Engineer: The starting design is a 78-residue minibinder against aminoalkylphosphonic acid N-acetyltransferase from Pseudomonadota.

Target: MTAEMFIAKSDREIQECFPVFKVLRPHLSEEIFLPQVRRQQAQGFQVLALKYDGVVKSAAGFRFAEFFAWGKVLYIDDLVTLPEEKKRGYAGQLLDWLITHAQSQKCDGLHLDTGYARHDAHRLYLRKGLQFNGHHLTLQFG

Starting binder: SEEEAAYQEDLRLALKEVKFQLEVRFGYYEGPDPDDPELRKHAREVVKEIVEKWKESDDPSDVVLDPDEVFEAYLASL

Modelled complex:
């Protein structure tokens, strides 16, 4: 068995990613997931999946955006591996693919936001060359 | 050796996270005094937490950092 990476396009392919995204985003349910992915895709969002032995083990959500401050960037919304599948290099493979993809698409950079307490994820990001480069500030309206 | 080089690279990366955590959690944004007992206390806490949590990383590396070495390297970097 070999790992397969693909952009999820069909309803079935997207729905196969739901259990992985739910790990990182526990408020998600089956009934809201597919419609929300389709709304986000209309704004340029894409789902990259890694499947092994017939099961999606790791997934990323990403999009392209252009900013005055940063130029064209690939922005990673989500990067998650099933907890029982960690330490197998899956998230690193997805991140390598995304870095190469950003370069092939002539991006000036690759960006993401991560929680301050996500030390386990920080190790991977630092190893891949990402740097802490600012604060993410939010104001919630409900 | 390759093992030593991998250890030193992880140590270098850990220092980046230690500095970041001390900045955001405790406000040590400007070269703090390495002899300040409060800084040393917070740095030991942050280092211990990072070393433990890095064992849970999705990164497949088997390198396990010694918290005392990370702590001393952080102080030396000030």
């Amino acid at each position: 068995m070999t790992a397969e990476m693909f952009i999820a396009k069909s309803d079935r392919e997207i729905q196969e990613c739901f259990p992985v995204f739910k790990v990182l985003r526990p408020h998600l349910s089956e009934e809201i997931f597919l419609p929300q992915v389709r709304r986000q895709q209309a704004q340029g969002f894409q789902v990259l999946a890694l499947k092994y032995d017939g099961v999606v083990k790791s997934a990323a959500g990403f999009r392209f955006a252009e900013f005055f401050a940063w130029g064209k960037v690939l922005y990673i919304d989500d990067l998650v591996t099933l907890p029982e599948e960690k330490k197998r290099g899956y998230a690193g493979q997805l991140l390598d693919w995304l870095i190469t993809h950003a370069q092939s698409q002539k991006c000036d950079g690759l960006h993401l936001d991560t929680g301050y307490a996500r030390h386990d994820a920080h190790r991977l990001y630092l190893r891949k060359g990402l740097q802490f480069n600012g604060h993410h500030l939010t104001l919630q309206f409900g | 050796s390759e093992e030593e080089a991998a250890y030193q690279e992880d140590l270098r990366l850990a220092l980046k996270e230690v500095k970041f955590q001390l900045e955001v959690r405790f406000g040590y944004y400007e070269g703090p005094d390495p002899d300040d007992p409060e800084l040393r206390k917070h740095a030991r806490e942050v280092v211990k937490e990072i070393v433990e949590k890095w064992k849970e990383s999705d990164d497949p590396s088997d390198v396990v950092l010694d918290p005392d070495e990370v702590f001393e390297a952080y102080l030396a970097s000030l």

How does it sit?

Analyst: The binder's first helix runs from target Arg123 and Arg127 to Tyr116 and Phe132. Its second helix meets target His119, and the following loop reaches Lys87 and both arginines. All structures and outcomes here are computed predictions, not measurements.

Engineer: What happens with binder phenylalanine 20 to tyrosine and serine 57 to asparagine?

Analyst: Predicted affinity decreases sharply. Phe20 lay against target Tyr116 and Phe132, and Ser57 hydrogen-bonded to target Lys87 and Asp120. The candidate cannot be placed reliably, so the cause is unclear.

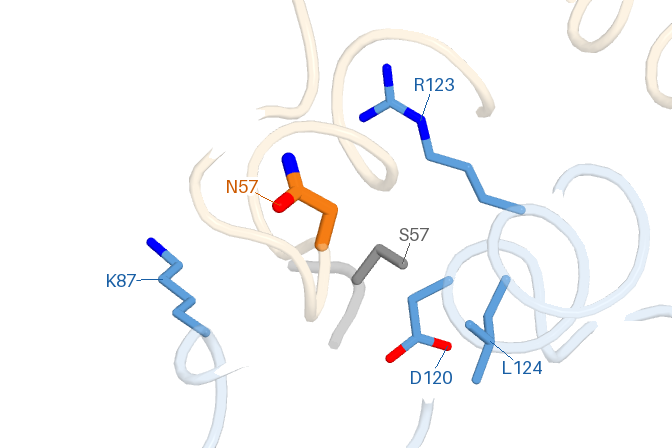
Serine 57 to asparagine near target Lys87, Asp120 and Arg123, with the old side chain gray, the new orange and the target blue. These views use one predicted model apiece and draw its polar contacts as dashes; some don't hold up in repeat predictions, and the text doesn't count them.

Engineer: Lysine 53 to glutamate with lysine 55 to serine, in the second helix?

Analyst: The calculation strongly disfavors them. Lys53 rested on target His119, while Lys55 only grazed Lys87. No dependable binding arrangement emerges, and neither substitution can be singled out.

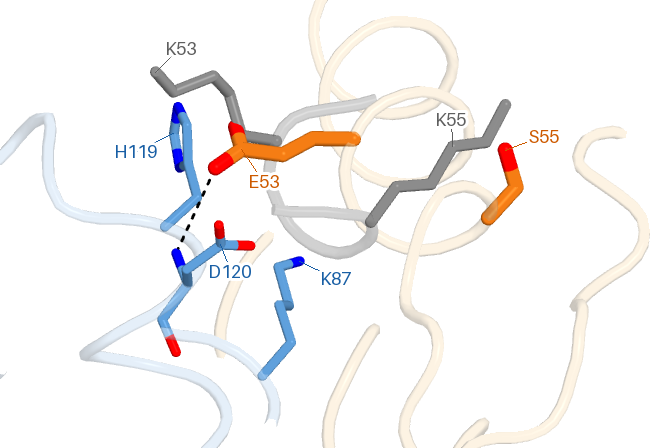
Lysine 53 to glutamate and lysine 55 to serine, near target Lys87, His119 and Asp120.

Engineer: Phenylalanine 20 to valine?

Analyst: That is predicted to be harmless, without displacing the baseline. Valine keeps target Phe132 but loses Tyr116, suggesting that a ring is not essential here.

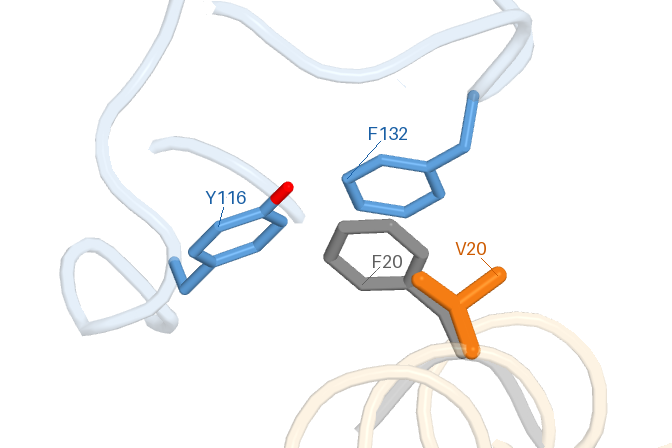
Phenylalanine 20 to valine, beside target Tyr116 and Phe132.

Engineer: Lysine 16 to leucine, in the first helix?

Analyst: The modelled interface improves, and Leu16 enters the baseline. Lysine merely brushed target Leu126, whereas leucine settles against it, plausibly a better hydrophobic match. The binder's loop also gains polar contacts with target Arg123, although Glu17 and Gln21 lose hydrogen bonds to target His119.

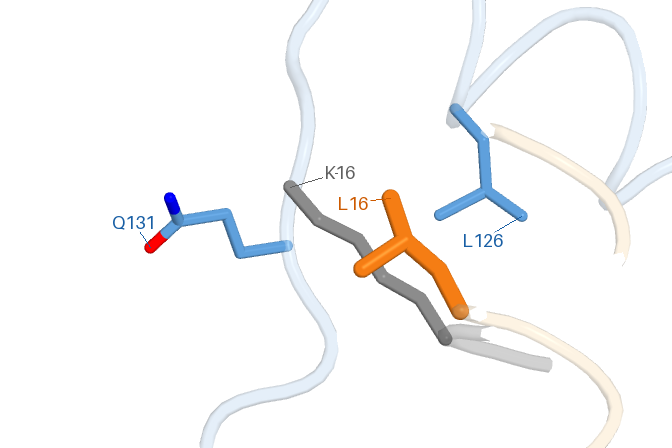
Lysine 16 to leucine, beside target Leu126 and Gln131.

Engineer: Glutamate 69 to aspartate?

Analyst: Predicted affinity is essentially unchanged, so the baseline stays. Neither acid makes a lasting target contact from this third-helix position.

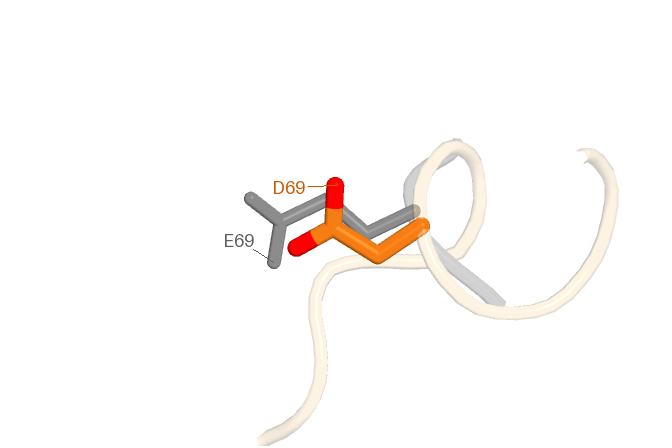
Glutamate 69 to aspartate, with no target residue close enough to draw.

Engineer: How about alanine 43 to leucine with aspartate 59 to glutamate?

Analyst: The pair is predicted to be harmful. Position 43, in the second helix, stays off the interface. In the loop, Glu59 keeps the salt bridges to target Arg123 and Arg127 but loses a backbone hydrogen bond to target Lys87. Other contacts shift both ways, leaving no clear explanation.

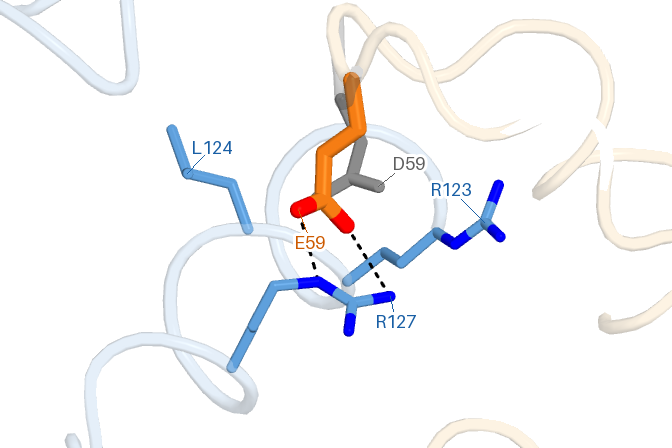
Aspartate 59 to glutamate, near target Arg123, Leu124 and Arg127.

Engineer: Glutamine 21 to threonine and proline 60 to glutamate?

Analyst: Predicted affinity increases, and both are carried forward. In the first helix, Thr21 stays against target His119 but gives up glutamine's hydrogen bond to the Tyr116 backbone. In the loop, proline scarcely met the target, while Glu60 lies against target Arg127, where its negative charge may help. Either substitution could account for the gain.

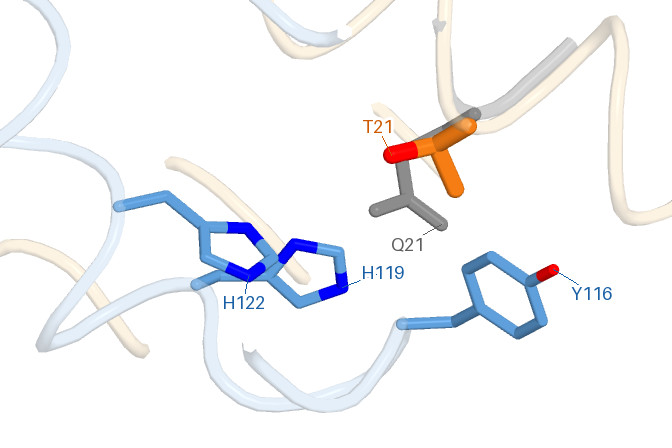
Glutamine 21 to threonine, near target Tyr116, His119 and His122.

Engineer: Glutamate 56 to arginine with aspartate 58 to tryptophan?

Analyst: The modelled interface deteriorates severely, with no trustworthy placement. Glu56, ending the second helix, bonded through its backbone to target Lys86. Asp58 fitted against target Thr81, Lys86 and Ala91, hydrogen-bonding to Thr81 and the Lys87 backbone. Tryptophan may be too bulky, and the more positive charge may suit these lysines poorly.

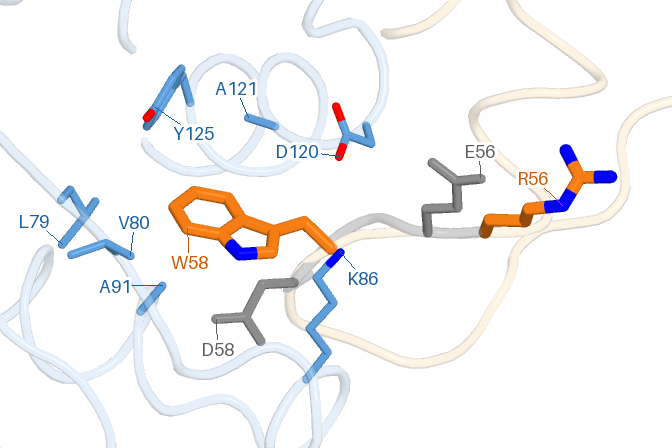
Glutamate 56 to arginine and aspartate 58 to tryptophan, near target Lys86, Ala91 and Asp120.

Engineer: What does threonine 21 to asparagine do?

Analyst: Predicted affinity decreases. Asparagine recovers the hydrogen bond to the target's Tyr116 backbone but leaves His119, as does binder Glu49. Packing around that histidine may matter more than the bond, though Glu60 also loses target Arg127.

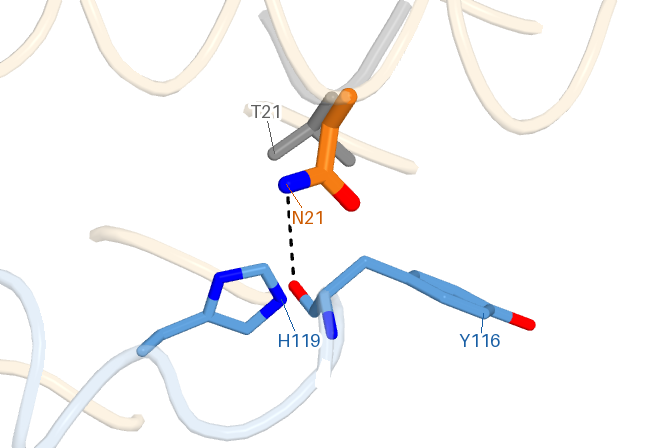
Threonine 21 to asparagine, beside target Tyr116 and His119.

Engineer: Valine 24 to tyrosine, further along that helix?

Analyst: It is disfavored by the calculation. Valine touched target Tyr116 and His135. Tyrosine adds a hydrogen bond to the Tyr116 backbone but loses His135, so a compact side chain may fit better.

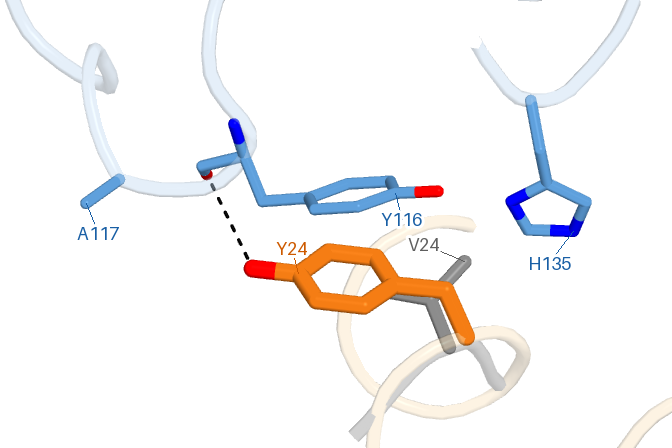
Valine 24 to tyrosine, near target Tyr116, Ala117 and His135.

Engineer: Glutamate 17 to aspartate?

Analyst: This is predicted to be helpful and joins the baseline. From the first helix, Asp17 retains hydrogen bonds to target His119 and His122 and adds contact with Leu126. The shorter acid probably allows a snugger fit.

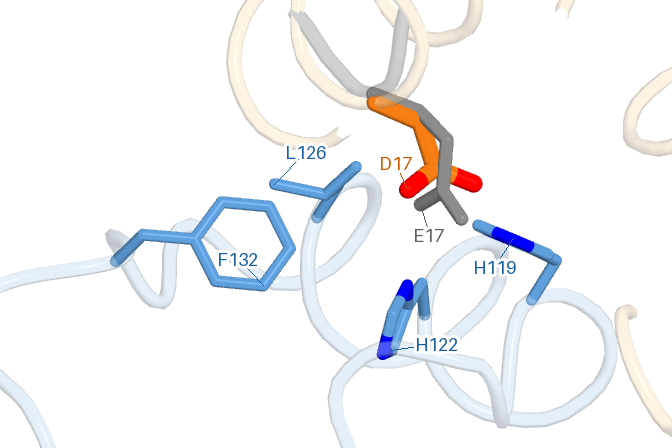
Glutamate 17 to aspartate, near target His119, His122 and Leu126.

Engineer: Leucine 13 to methionine plus phenylalanine 20 to leucine?

Analyst: The modelled interface deteriorates. Met13 keeps target Leu126 and Arg127, while Leu20 holds Phe132 but loses Tyr116. Binder Leu16 and Asp17 both come off target Leu126, suggesting a less well seated first helix, though neither substitution is isolated.

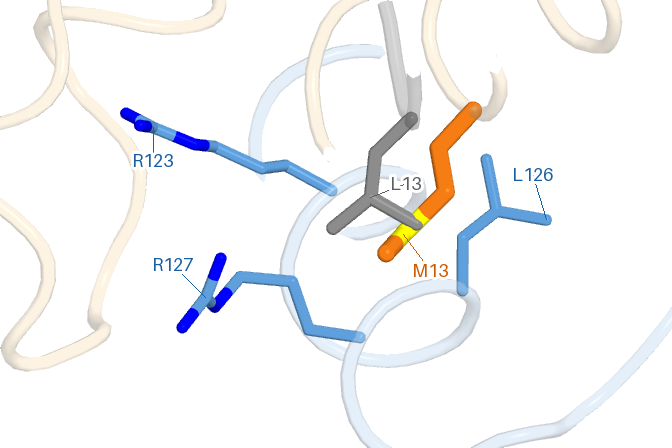
Leucine 13 to methionine, near target Arg123, Leu126 and Arg127.

Engineer: Aspartate 10 to glutamate?

Analyst: The calculation is indifferent, and Asp10 stays. Either acid forms salt bridges from the first helix to target Arg123 and Arg127, so length seems unimportant between these two.

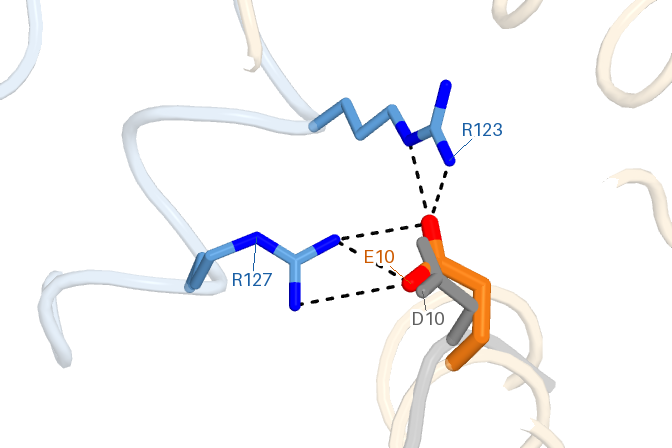
Aspartate 10 to glutamate, beside target Arg123 and Arg127.

Engineer: Serine 57 to threonine with aspartate 59 to tyrosine, in the loop?

Analyst: Predicted affinity goes down. Thr57 trades hydrogen bonds to target Lys87 and Arg123 for one to the Asp120 backbone. Tyr59 hydrogen-bonds to target Arg127 but, being neutral, forfeits both salt bridges. Either loss could contribute.

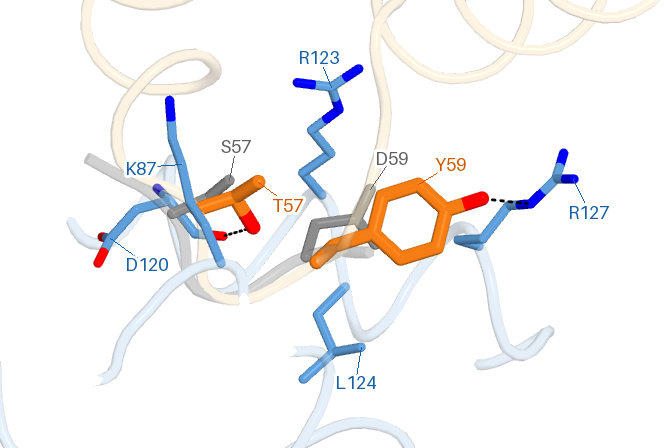
Serine 57 to threonine and aspartate 59 to tyrosine, near target Lys87, Asp120, Arg123 and Arg127.

Engineer: Arginine 25 to tyrosine with aspartate 59 to glutamine?

Analyst: The calculation disfavors this candidate. Arg25, in the first helix, only skimmed target His119, and tyrosine gains packing against Tyr116. Gln59, however, retains just a contact with target Arg123, without salt bridges. The missing charge is a plausible cause, but is not tested alone.

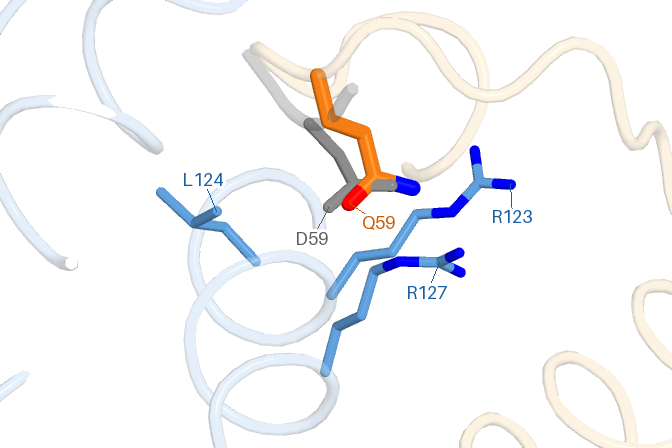
Aspartate 59 to glutamine, near target Arg123, Leu124 and Arg127.

Engineer: Aspartate 17 to glutamine and phenylalanine 20 to isoleucine?

Analyst: Together they are predicted to be very harmful. Gln17 bonds to target His119 but no longer to His122, and Ile20 loses target Tyr116. Binder Trp54 also lets go of target His119, so the disturbance appears to reach the second helix.

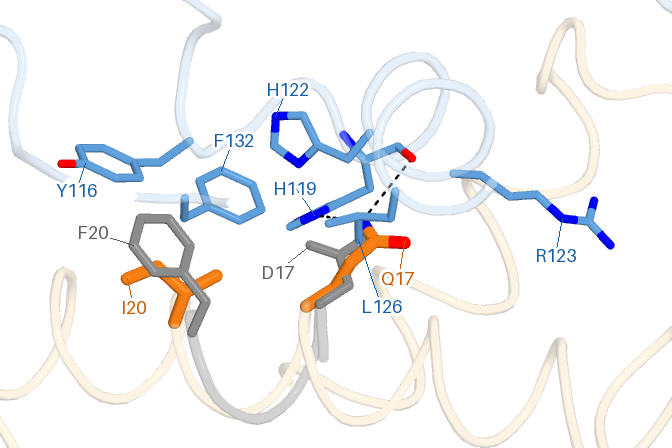
Aspartate 17 to glutamine and phenylalanine 20 to isoleucine, near target Tyr116, His119, His122 and Phe132.

Engineer: Which design comes out best overall?

Analyst: The one combining lysine 16 to leucine, glutamate 17 to aspartate, glutamine 21 to threonine and proline 60 to glutamate. Its interface is confidently modelled and greatly improved over the start.

Its sequence: SEEEAAYQEDLRLALLDVKFTLEVRFGYYEGPDPDDPELRKHAREVVKEIVEKWKESDDESDVVLDPDEVFEAYLASL

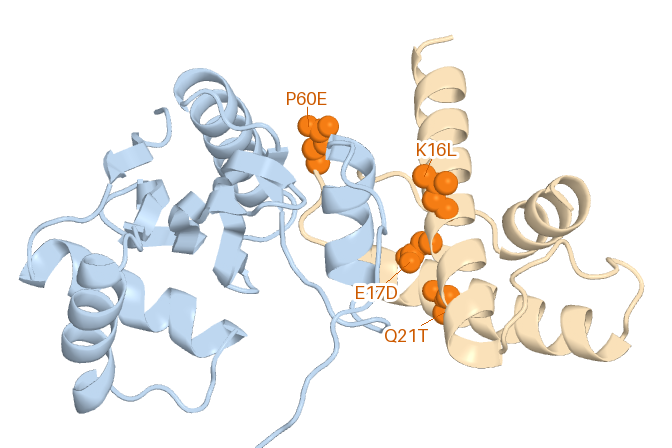
The final complex, with the target pale blue, the binder pale orange and the substituted side chains as orange spheres.

Engineer: What does this target want from a binder?

Analyst: The predictions favor acids facing target Arg123 and Arg127: either acid at binder position 10, aspartate at 59 and perhaps glutamate at 60. They favor leucines at 13 and 16 against target Leu126, and a short acid at 17 linking target His119 and His122. Binder Thr21, Lys53 and Trp54 pack around His119, while small, polar Ser57 and Asp58 hold the loop near target Lys87. Position 20 accepts phenylalanine or valine against target Phe132, and 24 prefers valine to tyrosine.

They discourage trading packing for a hydrogen bond at 21 or 24. Neutralizing 59 or enlarging 57 or 58 also looks unfavorable, though that evidence comes only from paired substitutions.